# Mutating a minibinder against an SH3 domain-containing protein

The target is an SH3 domain-containing protein from Pseudonocardiaceae.

Target sequence: MGTRLRKFGAGLAAFMLATTGASIFTASPAVAAVPCGPSAPDKDTRIAQTVNKDPRFPLGVQMRTGPGLNCDPIVRVPWEAWVDLNCFRRGDSVNGVTTWSAVRFAQHFGWISDYHLSGQGSNFNCG

Starting binder sequence: MPKFAKTSKQRRLYRAQLEQIRRALRKAGNGSARREFREIVRTSKSFDEFQERYQELMQELMQ

Modelled complex:
Amino acid sequence: MGTRLRKFGAGLAAFMLATTGASIFTASPAVAAVPCGPSAPDKDTRIAQTVNKDPRFPLGVQMRTGPGLNCDPIVRVPWEAWVDLNCFRRGDSVNGVTTWSAVRFAQHFGWISDYHLSGQGSNFNCG
Amino acid sequence: MPKFAKTSKQRRLYRAQLEQIRRALRKAGNGSARREFREIVRTSKSFDEFQERYQELMQELMQ
Repeated sequence: MGTRLRKFGAGLAAFMLATTGASIFTASPAVAAVPCGPSAPDKDTRIAQTVNKDPRFPLGVQMRTGPGLNCDPIVRVPWEAWVDLNCFRRGDSVNGVTTWSAVRFAQHFGWISDYHLSGQGSNFNCG
Repeated sequence: MPKFAKTSKQRRLYRAQLEQIRRALRKAGNGSARREFREIVRTSKSFDEFQERYQELMQELMQ
């Protein structure tokens, strides 16, 4: 019984790599899911401008149905457009910024990452 | 102040947008766009109607 068996004796751990725990992997579906359509009471009296920090998107910033990249797009808000701030929520990170403001833009209402809002968006947590 | 700007937030937004379009019109030297903006202010019946027409005009000016 040479050292070869001992090298492969770690093989017990090797077939443990059949940790095709793919089944359990599928079980973390909602962990990253930020709620879409959360409430956003009008707590903030301020307005903000969209700020172009991303030259890849010349048309503007994506407004979404919630504070996450998983939330459906609503409309692209032109850069430098003025928006009416309601409140902020935490959500997906955009270039290190994890807060999003609920805003009104024209007839649309939705969420924009604070990374793209002047003054870092709303100062009031939606709650 | 136009009658369609009824809340303090609407009036604040209108003032910011007025400043914004005045800057754009000065840069463009566009007399017809200036007249169109005055017409939009005069004839819009609600803040939402004004916002929609304002954004259309701004989009044309920024092209």

All structures and binding outcomes described here come from computer prediction, not from measurement.

1. The first round combines Ala16Leu and Arg22Lys in the binder's first helix with Tyr54Ala in its third. Predicted affinity is far lower, and the starting design remains the baseline. Ala16 rests against the target's Trp82, while Arg22 and Tyr54 make no consistent contact with the target. The variant cannot be placed on the target reliably, so its contacts are unknown. Removing a large aromatic side chain could disturb the binder's own fold, but the mutations cannot be judged separately here.

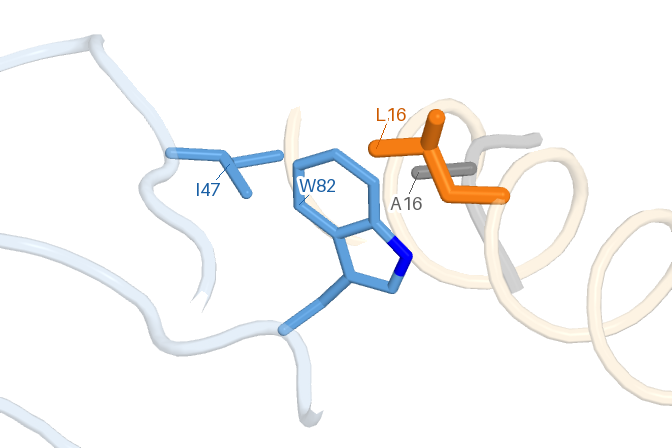
Ala16Leu beside target Ile47 and Trp82, with the old side chain in gray, the new one in orange and target residues in blue. Dashes in these pictures mark polar contacts in a single prediction; the text follows the consensus of the predictions, so the two can differ.

2. Gln20Lys, in the first helix, gives a much lower predicted affinity and is dropped. In the baseline, Gln20 hydrogen bonds to the backbone of target Glu80; with lysine, no dependable binding arrangement emerges. A positive charge near a glutamate may look attractive, but the existing contact is with the main chain. Glutamine's neutral amide probably has a reach and geometry that lysine cannot reproduce.

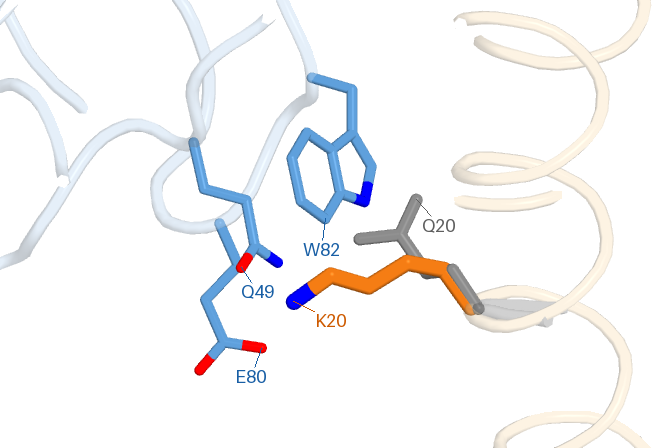
Gln20Lys, with the variant laid onto the earlier design's pose, near target Gln49, Glu80 and Trp82.

3. With Leu13Met and Lys27Glu in the first helix and Met62Arg at the end of the third, predicted affinity is higher. All three mutations enter the baseline. Leu13 lay against target Ile47 and Trp82, and the longer, more flexible methionine keeps these contacts while also reaching Val83 and Asp84. Arg62 just grazes target Pro78 and Trp79, where Met62 had no lasting contact, and position 27 stays out of the interface. Fuller packing at position 13 is a plausible contributor, though this round does not isolate it.

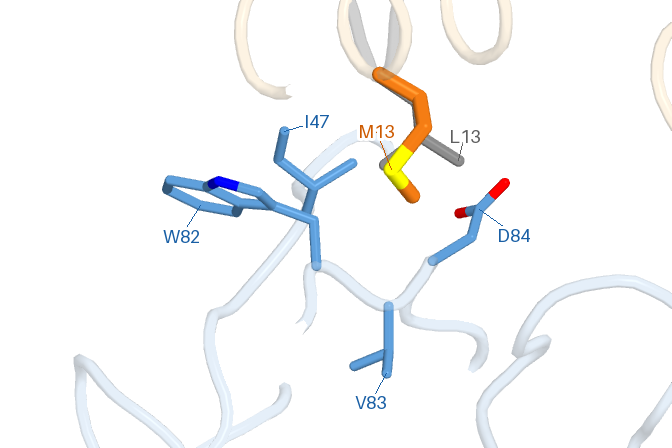
Leu13Met with target Ile47, Trp82, Val83 and Asp84.

4. Ala16Phe lowers predicted affinity, so alanine stays. The phenyl ring keeps the contact with target Trp82 and extends to Ile47. Elsewhere, binder Asp48 meets target Ala106, and binder Arg62 gains a hydrogen bond to the Trp79 backbone and a salt bridge with Glu80. These additions do not explain the decline. The rigid ring may be awkward to accommodate, and a larger contact area is evidently no guarantee of a better design.

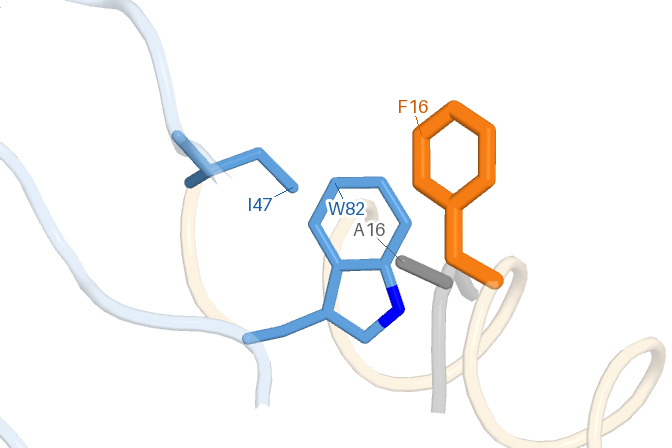
Ala16Phe next to target Ile47 and Trp82.

5. Reversing a charge in the first helix with Arg12Glu leaves predicted affinity far lower, and the baseline is unchanged. Arg12 hydrogen bonds to the backbone of target Thr45 and leans on Ile47. Glutamate keeps only the Ile47 contact, although binder Arg62 now forms a salt bridge with target Glu80. A carboxylate cannot donate a hydrogen bond to a backbone carbonyl, and it may also be repelled by the target's acidic loop, which carries Asp42 and Asp44.

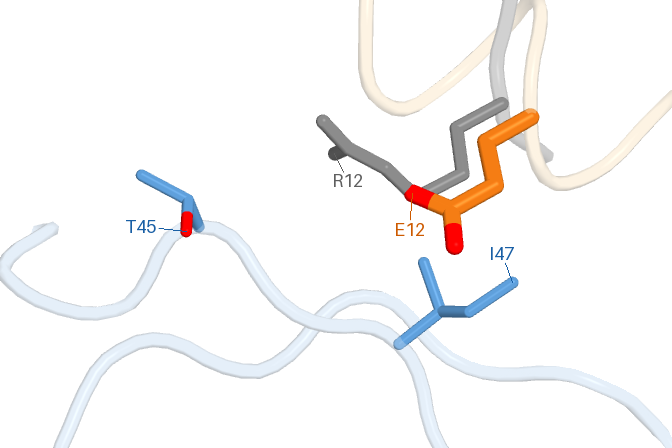
Arg12Glu alongside target Thr45 and Ile47.

6. For Arg62Leu, predicted affinity is lower, and arginine is retained. The light touch of Arg62 on target Pro78 and Trp79 disappears, and leucine finds no regular partner. So faint a contact is a thin explanation. Arginine's length and its charge near target Glu80 may help in this baseline, but that remains an inference.

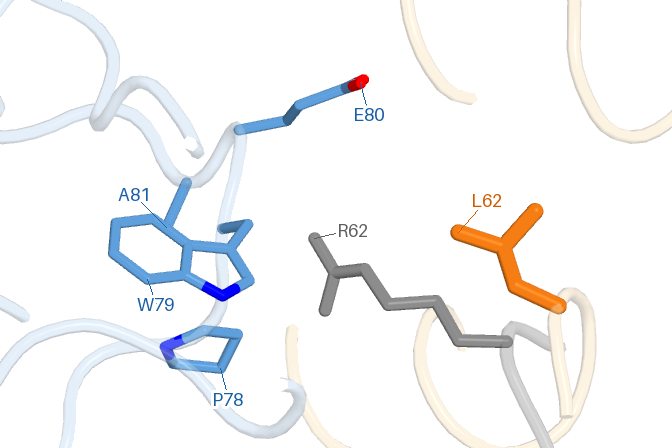
Arg62Leu near target Pro78, Trp79, Glu80 and Ala81.

7. Gln55Tyr, in the third helix, makes predicted affinity much higher and joins the baseline. Gln55 touched only target Phe105. Tyrosine lies against both Phe105 and Ala81, and hydrogen bonds to the backbone of Trp82. It probably suits this spot because its ring covers a nonpolar patch while its hydroxyl can satisfy a main-chain group. Other contacts shift too: binder Lys9 picks up target Ile47 as Arg12 loses it, and binder Asp48 reaches target Ala106.

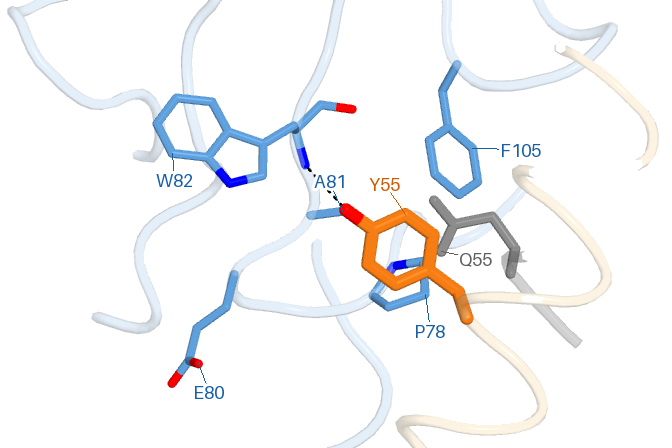
Gln55Tyr among target Pro78, Glu80, Ala81, Trp82 and Phe105.

8. Ile21Met, Glu27Lys and Arg62Met together leave predicted affinity about the same, and none is adopted. Positions 21 and 27, in the first helix, have no persistent target contact before or after. Methionine gives up the hydrogen bond that Arg62 makes to the target's Trp79 backbone in this baseline, while binder Gln51 gains one to the Trp82 backbone. Arg62 therefore seems dispensable in this combination, though opposing effects could be cancelling out.

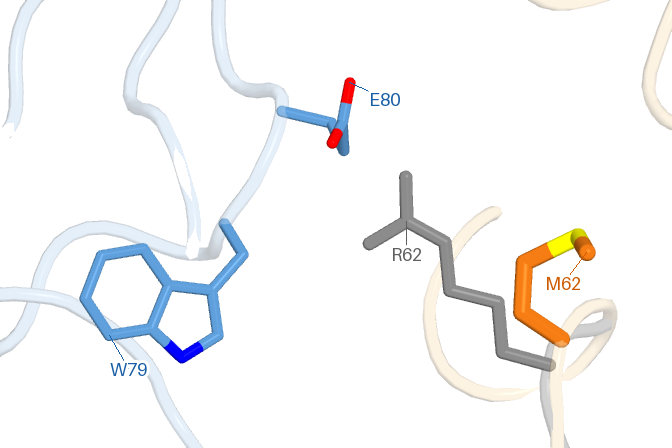
Arg62Met beside target Trp79 and Glu80.

9. This round tests Ala16Leu alone, and predicted affinity is essentially unchanged. The baseline keeps alanine. Leucine sits on target Trp82 as alanine does; binder Gln17 loses its contact with that residue, and binder Gln51 gains a hydrogen bond to its backbone. Position 16 appears to tolerate moderate bulk without profiting from it. This points toward Tyr54Ala or Arg22Lys as the trouble in round 1, although the baseline has changed since then.

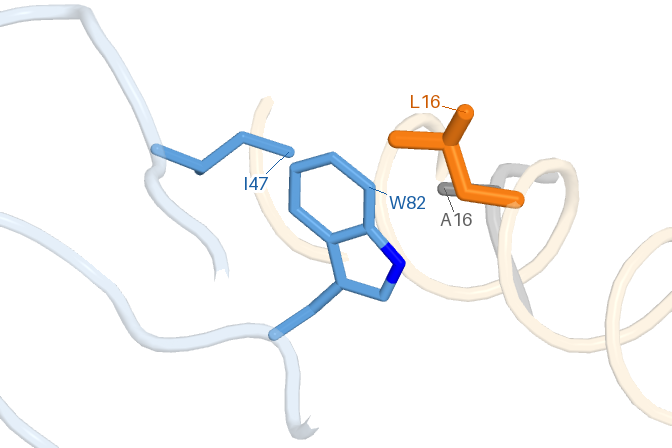
Ala16Leu with target Ile47 and Trp82.

10. The mutations are Lys9His and Gln20His in the first helix and Gln51Met in the third. Predicted affinity is far lower, with no trustworthy model of the complex, and the set is discarded. Baseline Lys9 forms salt bridges with target Asp42 and Asp84, hydrogen bonds to the backbones of Asp44 and Leu85, and lies along Thr45, Ile47 and Asp84. Histidine is shorter and mostly uncharged, so it is unlikely to sustain this network. However, the Gln20 bond to target Glu80 and the Gln51 contact with target Ala106 are also at stake, so the loss cannot be assigned to one mutation.

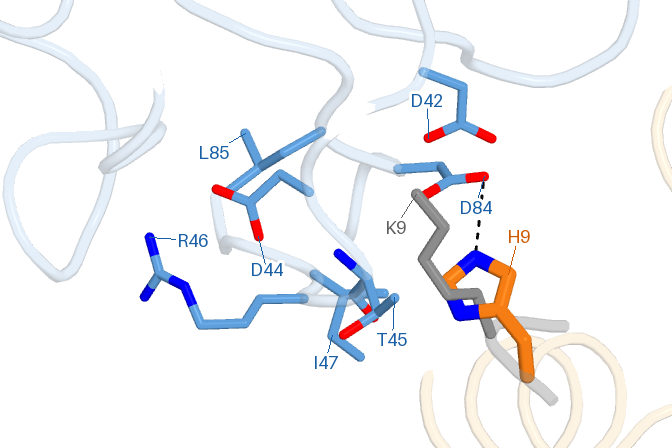
Lys9His with target Asp42, Asp44, Thr45, Arg46, Ile47, Asp84 and Leu85.

11. Met13Trp sends predicted affinity sharply lower, and methionine stays. Met13 fits against target Ile47, Trp82, Val83 and Asp84, whereas the tryptophan variant finds no convincing position on the target. Since leucine and methionine both fit here, the likely problem is shape. A broad, rigid indole may hold the helix away from the target's strands.

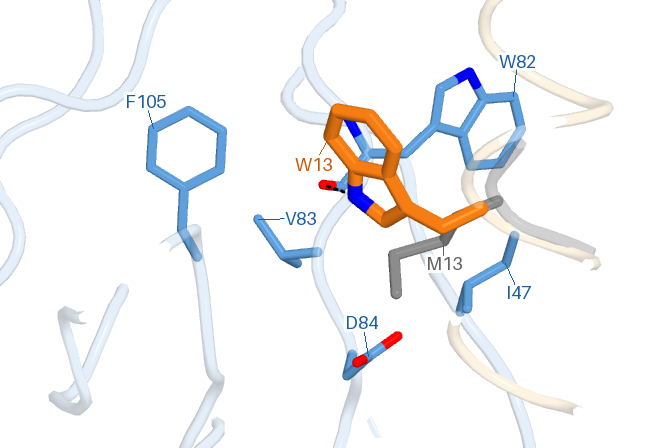
Met13Trp amid target Ile47, Trp82, Val83, Asp84 and Phe105.

12. Combining Ala16Gln, Glu52Leu and Tyr55Asp yields a far lower predicted affinity, and none is carried forward. In the baseline, Ala16 touches target Trp82, Glu52 hydrogen bonds from the third helix to target Gln107, and Tyr55 covers Ala81 and Phe105 while bonding to the Trp82 backbone. The variant's placement is too uncertain to show new contacts. Putting a short, charged aspartate on the nonpolar patch is a natural suspect, but leucine's inability to hydrogen bond and the polar glutamine at position 16 may also contribute.

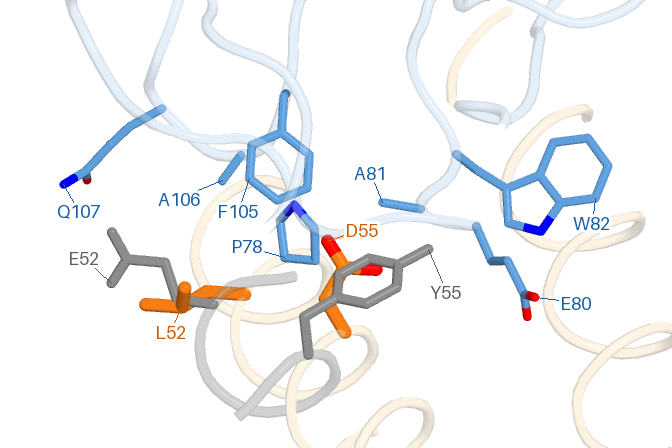
Tyr55Asp and Glu52Leu with target Pro78, Glu80, Ala81, Trp82, Phe105, Ala106 and Gln107.

13. With Arg12Gln, predicted affinity is higher, and the variant becomes the baseline. Glutamine preserves the hydrogen bond to the target's Thr45 backbone and restores the contact with Ile47 that arginine lost in round 7. A positive charge is thus unnecessary here. Unlike the similarly sized glutamate of round 5, glutamine can donate a hydrogen bond and brings no negative charge to the acidic loop.

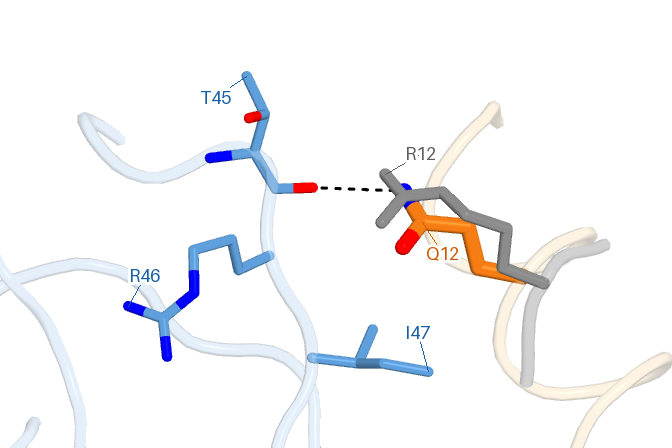
Arg12Gln next to target Thr45, Arg46 and Ile47.

14. Glu60Arg, near the end of the third helix, makes no appreciable difference to predicted affinity and is not kept. Neither side chain settles against the target, which probably explains why a charge reversal is tolerated. Binder Gln51 again gains a hydrogen bond to the target's Trp82 backbone, as in rounds 8 and 9, and again no improvement accompanies it.

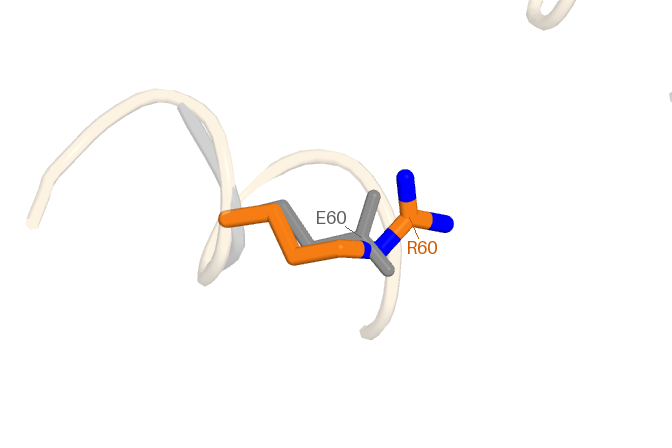
Glu60Arg, with no target residue close enough to be drawn.

15. After Gln12Lys, predicted affinity holds roughly level, and glutamine remains in the baseline. Lysine keeps the hydrogen bond to the target's Thr45 backbone but loses contact with Ile47. That packing therefore seems secondary, and the contacts do not fully explain glutamine's advantage over arginine. What glutamine, lysine and arginine share, and glutamate lacks, is the ability to donate the backbone hydrogen bond.

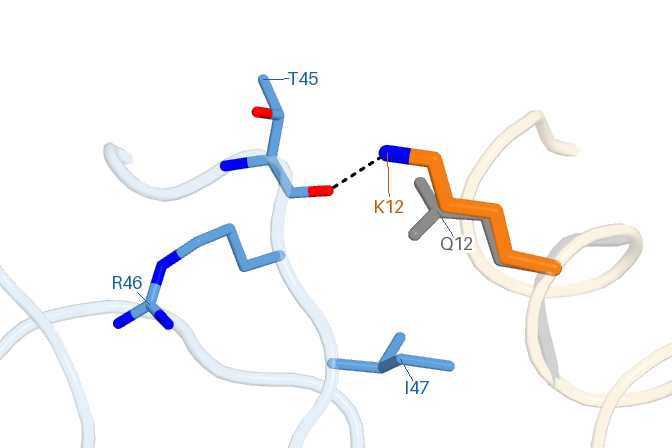
Gln12Lys beside target Thr45, Arg46 and Ile47.

16. Asp48Asn, Glu52Lys and Arg62Glu all alter charges on the third helix. Predicted affinity is much lower, and the baseline stands. Asp48 touched target Ala106 and Gln107, but asparagine keeps only Gln107. Lys52 merely brushes those two residues, losing the hydrogen bond from Glu52 to Gln107. Glu62 forfeits both the bond to the target's Trp79 backbone and the salt bridge that Arg62 now makes with Glu80, which may repel it. Binder Lys9 also slips off target Ile47. Poorer charge matching is a reasonable reading, but the individual effects are unresolved.

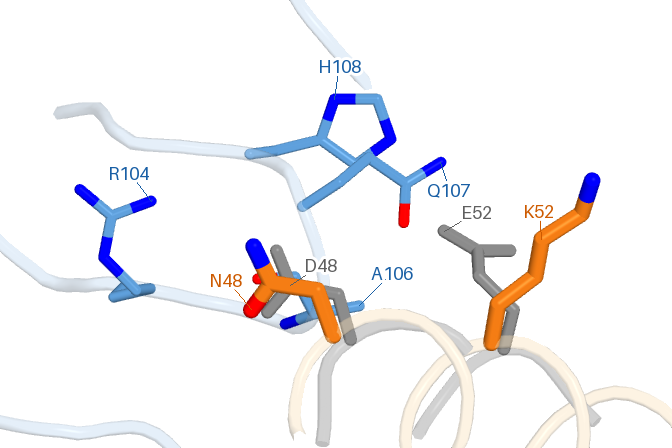
Asp48Asn and Glu52Lys near target Arg104, Ala106, Gln107 and His108.

The best design is the baseline from round 13, carrying Arg12Gln, Leu13Met, Lys27Glu, Gln55Tyr and Met62Arg. Its predicted affinity is far higher than that of the starting design, and its interface is modelled with confidence.

Final binder sequence: MPKFAKTSKQRQMYRAQLEQIRRALREAGNGSARREFREIVRTSKSFDEFQERYYELMQELRQ

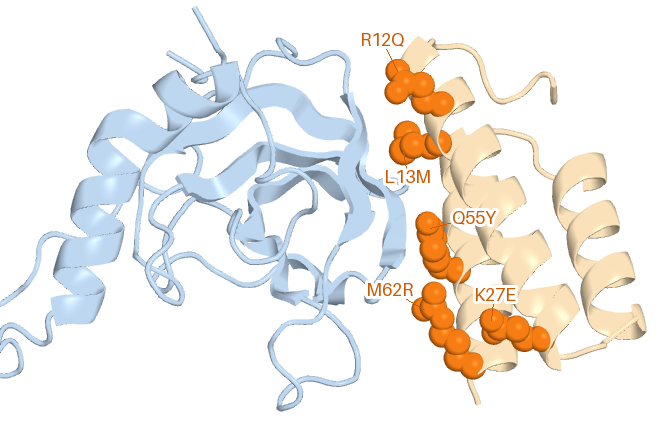
The whole final complex, with the target in pale blue, the binder in pale orange and side chains that differ from the start as orange spheres.

The predictions favor a binder that covers the target's strand surface around Ile47, Trp82 and Phe105 and hydrogen bonds to the exposed backbone nearby. On the first helix, they favor lysine at position 9, facing target Asp42 and Asp84, though it was only replaced alongside other mutations. Position 12 suits a hydrogen bond donor such as glutamine or lysine for target Thr45, and position 20 suits glutamine for the Glu80 backbone. Around target Trp82, the preference is for a flexible nonpolar side chain such as methionine at 13 and for alanine or leucine at 16, with Gln17 alongside.

On the third helix, the clearest predicted gain comes from tyrosine at 55, which pairs nonpolar packing with a backbone hydrogen bond. More tentatively, the predictions favor keeping Asp48, Gln51 and Glu52 by target Ala106 and Gln107, and Arg62 by target Trp79 and Glu80. They argue against large aromatic rings at 13 or 16, glutamate at 12 and lysine at 20, and show no clear benefit from mutations at 21, 27 or 60, away from the interface.